# Side-chain requirements of a minibinder against L-dopachrome isomerase

The site on L-dopachrome isomerase poses a problem of mixed chemistry. Two helices and their adjoining loops present small glycine and alanine residues among arginine, lysine and glutamate, so a binder has to cover nonpolar surface while accommodating charges of both signs.

Target sequence: MLCGARGHSAPTMPTTMPSAASSSASCEEGPLSALPGDPSIILNTNVTIPPGEKRALAKALSAAVASCLGKPESYVAVCINDGNADGMIFGGSDEPCALACVYSLGAINKTNNEKLSAEVARLLQETCDVAPNRYYVNFFDVPRENCGYNGKTFAS

Starting design, a three-helix minibinder of 64 residues: SNVDEQEPVSLLLIGVQFLMHQHGLVTPELKGKAKVMKAYIRRLRFDEARAVHRELMRIVAERA

Modelled complex:
């Protein structure tokens, strides 16, 4: 789910989630437990992507993660590692391939994962000609205590 | 420099390809035009890439 309209009127807004989900003791000392989770995607590929196209792909992946997982885009982190020609194979072959890992505090389920896998497939085919059968997209539901932010965790 | 335009023009391409998907317009004709736009972006020929983008947007608007 990506388009030029994303640059003009991105529909995603940061959520000011209420802190009411926190215990009273947790709320008083660290309100991070009241924040929505911060999803991320790390994409590795052996294809070299021109710098401006790579920045565009990163923004497109950010919007796709937000849309597919139902999270505010302002909380999404994206990292693209491209051009690893000598260090990546898939199925014994160094033809164009990738490996993606998606991390999220919740929202990891069959429906959302299938939507995001499909969006990644479209984006990689269109931007760098990596076929959808040449990589895995791995989805990780991360406990809040296992995600650090601002010197604390999201369980703080 | 012309490299500074690569990102915004690439976002235009991604955007029109998204619209093509949303409206069921991923046809060989329009995929071919998108490939031409991408080739112009890679050659840093951004005025030509924008011209292809305008044509793609006109077609999508007409057929959507």
């Amino acid at each position: 789910m990506l388009c030029g309209a994303r640059g003009h009127s991105a529909p995603t807004m940061p959520t000011t989630m209420p802190s009411a989900a926190s215990s009273s003791a947790s709320c008083e000392e660290g309100p991070l437990s009241a924040l929505p989770g911060d999803p991320s995607i790390i994409l590795n590929t052996n294809v070299t992507i021109p710098p401006g196209e790579k920045r565009a792909l990163a923004k497109a992946l950010s919007a796709a993660v937000a849309s597919c997982l139902g999270k505010p885009e302002s909380y999404v982190a994206v990292c693209i590692n491209d051009g690893n020609a000598d260090g990546m194979i898939f199925g014994g072959s160094d033809e164009p391939c990738a490996l993606a890992c998606v991390y999220s505090l919740g929202a990891i389920n069959k429906t959302n994962n299938e939507k995001l896998s499909a969006e990644v497939a479209r984006l990689l085919q269109e931007t760098c000609d990596v076929a959808p059968n040449r990589y895995y997209v791995n989805f990780f539901d991360v406990p809040r205590e296992n995600c650090g932010y601002n010197g604390k965790t999201f369980a703080s | 420099s012309n490299v500074d335009e690569q990102e915004p023009v690439s976002l235009l391409l991604i955007g029109v390809q998204f619209l093509m998907h949303q409206h069921g317009l991923v046809t060989p004709e329009l995929k071919g035009k998108a490939k031409v736009m991408k080739a112009y972006i890679r050659r840093l020929r951004f005025d030509e890439a924008r011209a292809v983008h305008r044509e793609l947007m006109r077609i999508v608007a007409e057929r959507a």

All structures and outcomes here are computed predictions, plausible but not checked by measurement. Each mutant is compared with the template, meaning the best design up to that point. Residues belong to the binder unless identified as the target's.

## The contact faces of helices 1 and 2

Predicted affinity after F18K+A61G stands far below that of the starting template. F18 in helix 1 rests against target R122, whereas A61 in helix 3 makes no lasting contact. The mutant cannot be placed reliably on the target. Replacing an aromatic ring with a positive charge beside arginine is the likelier cause, although glycine may also destabilize helix 3.

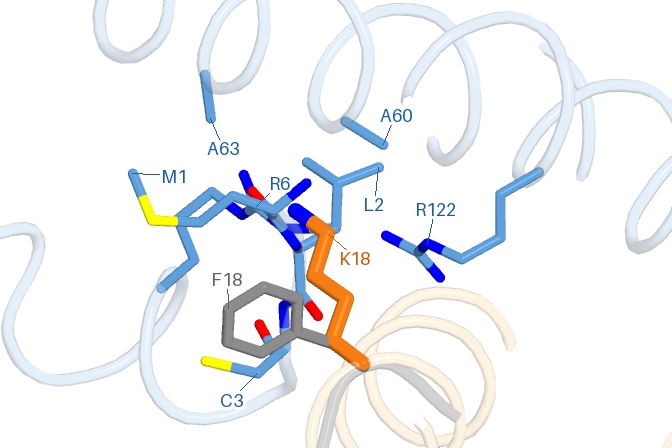
F18K overlaid on the template's pose near target A60, A63 and R122, with the old side chain in gray, the new one in orange and target residues in blue. Here and below, any dashes link polar atoms that lie close in one sampled model; the text goes by what most predictions agree on, which may be fewer bonds.

Incorporating L11V+R42E is expected to reduce affinity sharply. L11 lies against target A56 and K59, while R42 forms a salt bridge with target E53 and a hydrogen bond to the backbone of target T127. No dependable binding mode remains. Glutamate would plausibly repel target E53, and valine has less reach than leucine, but their effects are not separated.

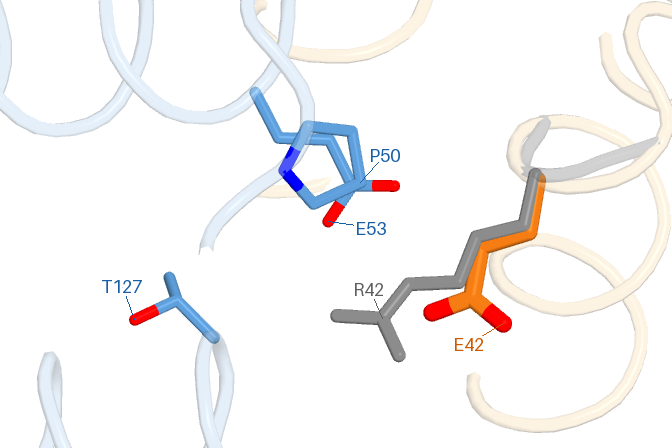
R42E overlaid on the template's pose, with target P50, E53 and T127.

In terms of predicted binding, the R43K mutant is improved. Neither arginine nor lysine at this helix 2 position touches the target consistently, and the charge is conserved, so the contacts do not explain the gain. R43K is carried into the template.

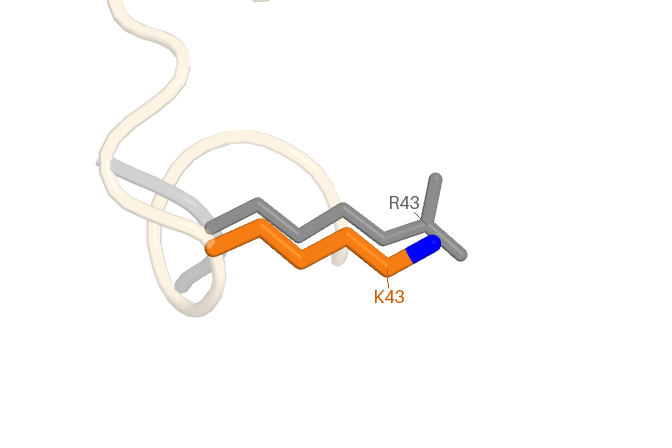
R43K, with no target residue near enough to draw.

Versus the new template, the Q17N+F18E mutant is predicted to be much the weaker binder. Q17 and F18 sit against target E126 and R122, respectively, and the mutant has no well-defined placement. Glutamate could in principle pair with the arginine, but it removes the ring's broad surface and adds negative charge to a helical face that already meets target glutamates. The shorter asparagine may contribute too.

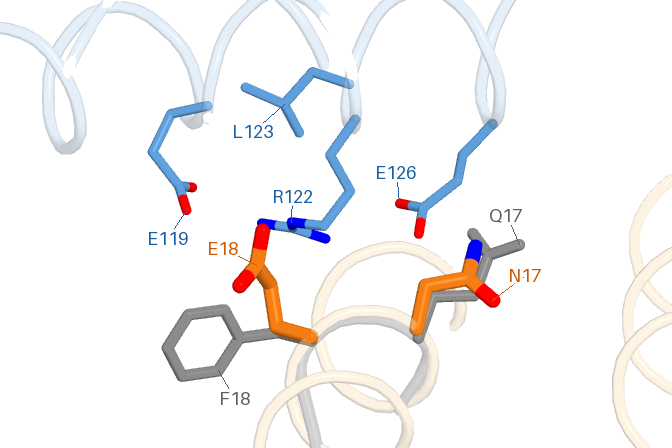
Q17N+F18E overlaid on the template's pose, with target E119, R122, L123 and E126.

With F18K alone, computed affinity appears far lower than the template's. The ring that meets target R122 is gone, and no convincing complex forms. This substitution is therefore sufficient for a large loss. Since mutants carrying either charge fare poorly, position 18 probably needs nonpolar surface against the arginine.

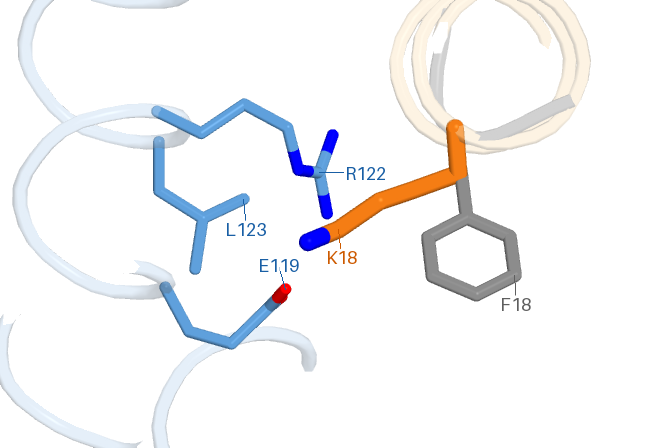
F18K overlaid on the template's pose, with target E119, R122 and L123.

Next to the template, the E7Y+Q17R mutant is modelled to bind far worse. E7 lies across target G52 and A56 and forms salt bridges with target R55 and K59, which tyrosine cannot reproduce. Arginine at position 17 might seem suited to target E126, yet the mutant finds no settled orientation. The share of each substitution is unknown.

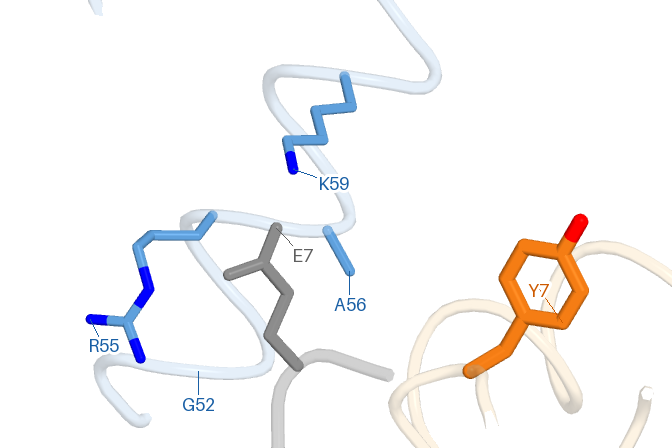
E7Y overlaid on the template's pose, with target G52, R55, A56 and K59.

## The end of helix 2 and its adjoining loop

Predicted affinity after L44F stands about level with the template's. This loop position makes no sustained target contact with either side chain. Elsewhere, V3 comes to touch target P51 and R55, and D4 gains a salt bridge to that arginine, without evident net benefit. The template is unchanged.

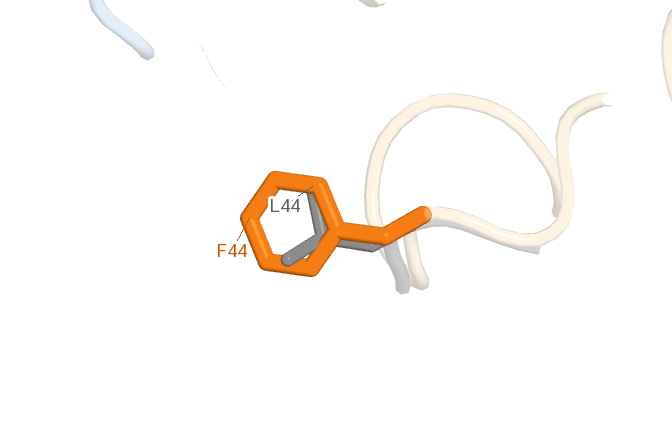
L44F, with no target residue within drawing distance.

Incorporating I41V+R42A is predicted to reduce affinity. Valine keeps the contact that I41 makes with target E53. Alanine, however, only grazes that glutamate, giving up the salt bridge of R42, its contact with target P50 and its hydrogen bond to target T127. K38 now pairs with target E53 but loses its bond to the backbone of target E126, and I14 reaches target T127. These adjustments may compensate only partly for the missing arginine.

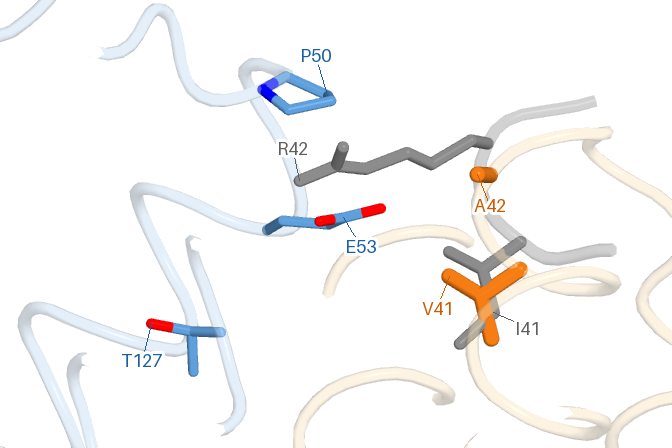
I41V+R42A, with target P50, E53 and T127.

In modelled binding, the I41Y mutant is severely impaired. I41 sits against target E53, and with tyrosine there the binder has no reliable position. The smaller valine preserves that contact in the preceding mutant, which suggests that a bulky ring does not fit.

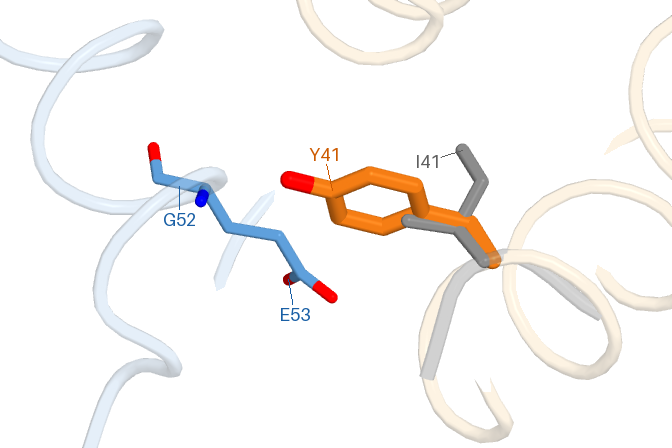
I41Y overlaid on the template's pose, with target G52 and E53.

## Helix 1 and the surrounding scaffold

Versus the template, Q6W+Q17K is expected to give a much weaker binder. Q6 fits against target G52 and E53 and hydrogen-bonds to the glycine backbone, while Q17 meets target E126. The mutant's placement is uncertain. Tryptophan may be too large for the close approach to glycine, although an effect of lysine cannot be excluded.

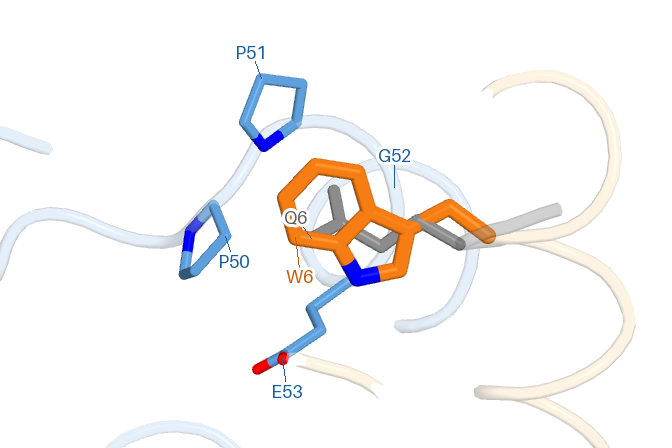
Q6W, with target P50, P51, G52 and E53.

The computed affinity of the V26A+L44F mutant appears higher than the template's. Both are loop positions without persistent target contacts before or after. V3 gains contact with target P51 and D4 a salt bridge with target R55, while I41 leaves target E53. Because L44F alone is neutral, the gain points to V26A, by itself or with F44, perhaps through a shift in how the helices sit. Both substitutions join R43K in the template.

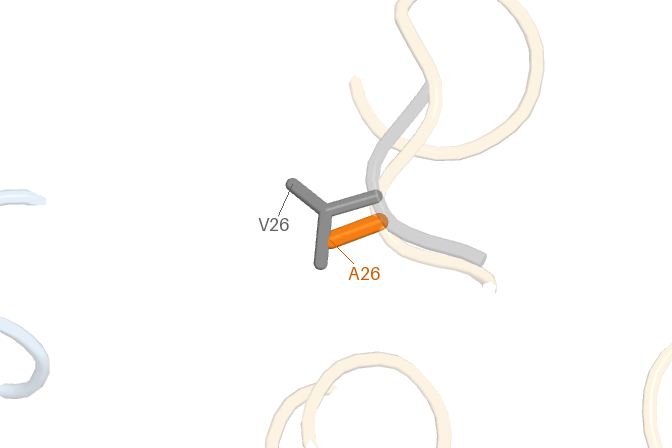
V26A, with no target residue close enough to show.

Next to this template, the F18K+E55D mutant is predicted to bind worse. Lysine takes over the ring's contact with target R122, and binder position 55 in helix 3 remains off the interface. H21 gains a hydrogen bond to target E126, while K38 loses its bond to the backbone of target T127. Keeping a contact with the arginine seems not to replace what phenylalanine supplies.

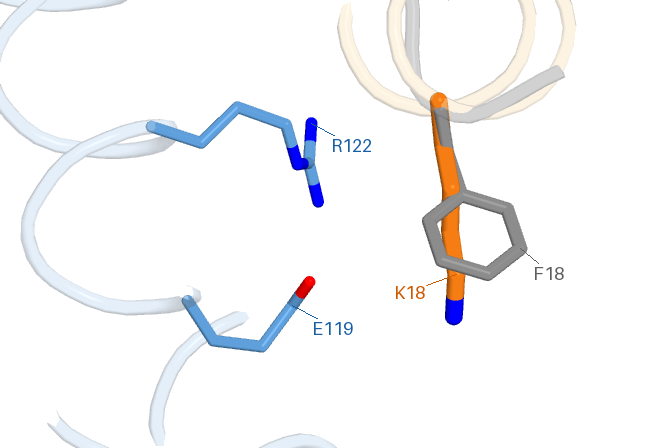
F18K, with target E119 and R122.

Modelled affinity after E7D+I14L stands far below the template's. Here E7 forms a salt bridge with target K59, and I14 covers target A56 and A60. Both substitutions conserve chemical class, yet no credible complex results. Geometry probably matters, since aspartate has a shorter reach and leucine branches at a different carbon, but either could be responsible.

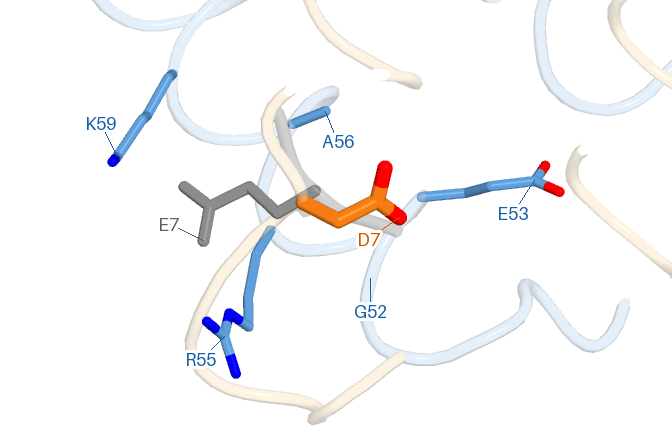
E7D overlaid on the template's pose, with target G52, R55, A56 and K59.

Incorporating D4W+E7L is expected to cut affinity greatly. The template's D4 and E7 pair with target R55 and K59, respectively, whereas the mutant lacks a clear binding mode. Hydrophobic replacements presumably leave this basic patch without countercharges.

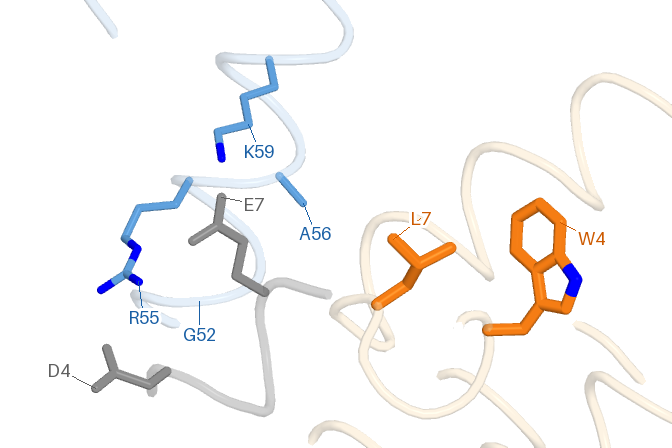
D4W+E7L overlaid on the template's pose, with target G52, R55, A56 and K59.

## Along helices 1 and 2

As far as predicted binding goes, the L11M+K38Y mutant is heavily impaired. L11 contacts target A56 and K59. K38 donates hydrogen bonds to the backbone of target E126 and T127 and forms a salt bridge with target D129. The mutant cannot be positioned with confidence. Lysine suits the exposed carbonyls at the end of a helix, so losing it is a plausible cause, though methionine may add to the loss.

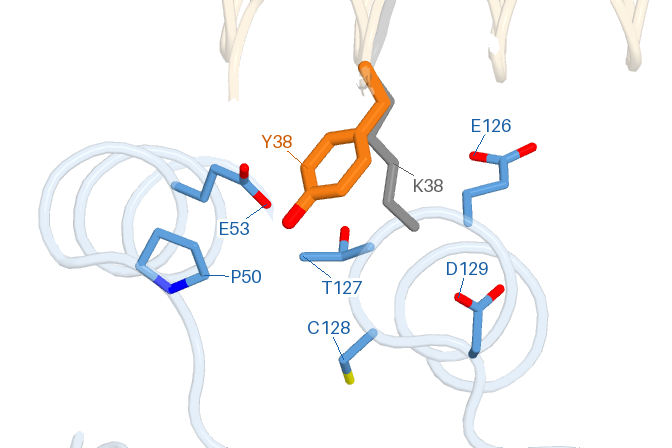
K38Y overlaid on the template's pose, with target E126, T127, C128 and D129.

Versus the current template, the single F18K mutant is predicted to be the weaker binder. Lysine still touches target R122, but K38 loses its hydrogen bond to target T127, and R42 its contact with target P50. The penalty thus does not require E55D. It is milder than on the earlier templates, suggesting that the V26A+L44F background tolerates the substitution better.

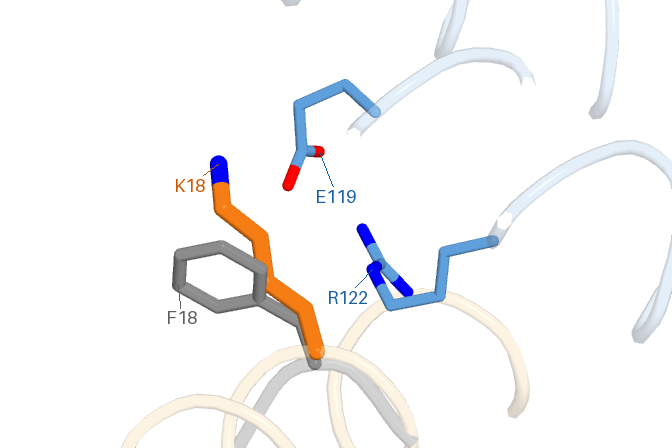
F18K beside target E119 and R122.

The modelled affinity of the Q6R+L11M mutant appears far lower than the template's. Arginine lies against target P50, G52 and E53 but lacks glutamine's hydrogen bond to the glycine backbone. Methionine retains leucine's contacts with target A56 and K59. Although F18 picks up target M1, V3 loses target P51, D4 its salt bridge to target R55, and E7 its contact with target A56. Together the substitutions seem to unseat the start of helix 1.

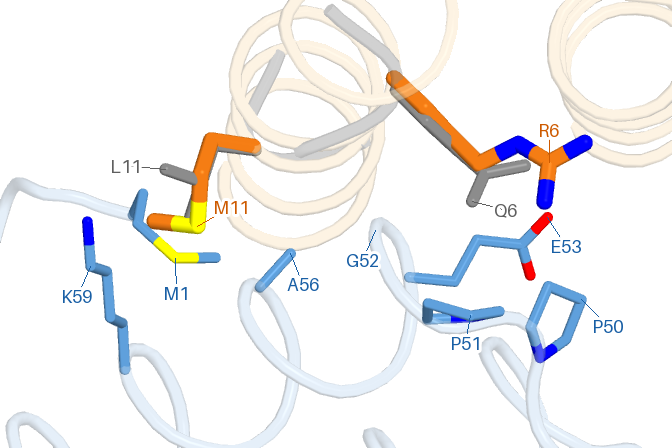
Q6R+L11M, with target P50, G52, E53, A56 and K59.

Next to the template, the P8K+K35A mutant is predicted to bind far better. Neither position holds a target contact before or after, so any explanation is indirect. Removing proline restores a backbone amide hydrogen in helix 1, next to E7, and alanine favors the conformation of helix 2. Better-formed helices may present the contact residues more steadily, but neither substitution is tested alone. Both are retained.

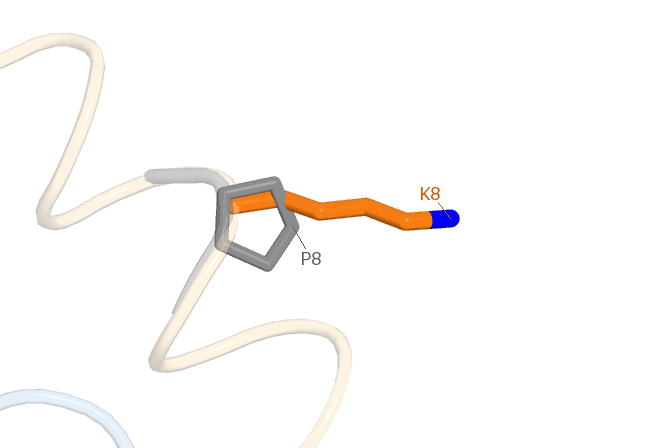
P8K, with no target residue near enough to appear.

## The whole interface

The best design overall is P8K+V26A+K35A+R43K+L44F. It is predicted to bind far better than the starting design, and its interface is modelled with confidence.

Final sequence: SNVDEQEKVSLLLIGVQFLMHQHGLATPELKGKAAVMKAYIRKFRFDEARAVHRELMRIVAERA

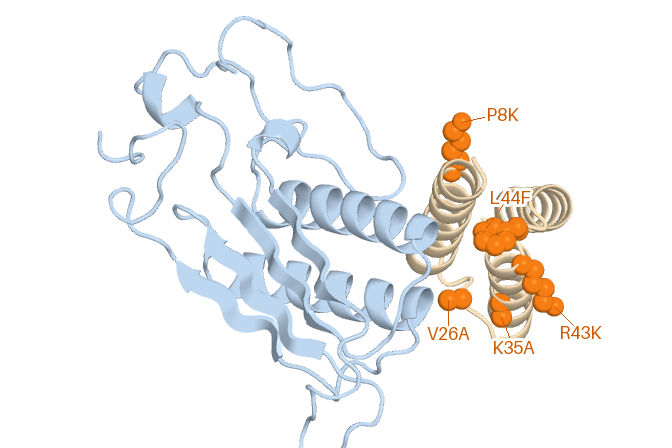
The final complex, with the target in pale blue, the binder in pale orange and side chains that differ from the start as orange spheres.

On helix 1, the predictions favor acidic D4 and E7 opposite target R55 and K59, and a hydrogen-bonding Q6 at the backbone of target G52. They favor aliphatic L11 and I14 over the patch around target A56 and A60, neutral polar Q17 beside target E126, and aromatic F18 against target R122. V3, S10 and H21 also make contacts, but their preferences are untested. On helix 2, the favored residues are basic K38 and R42, which engage the backbone around target T127 and pair with target D129 and E53, respectively.

The clearest substitutions to avoid are lysine at position 18 and tyrosine at position 41, each unfavorable alone. Paired substitutions also argue, less specifically, against removing the charged contacts or reshaping the side chains that meet the target's glycine and alanines. The predictions favor preserving this contact face and varying the helix and loop positions that support it.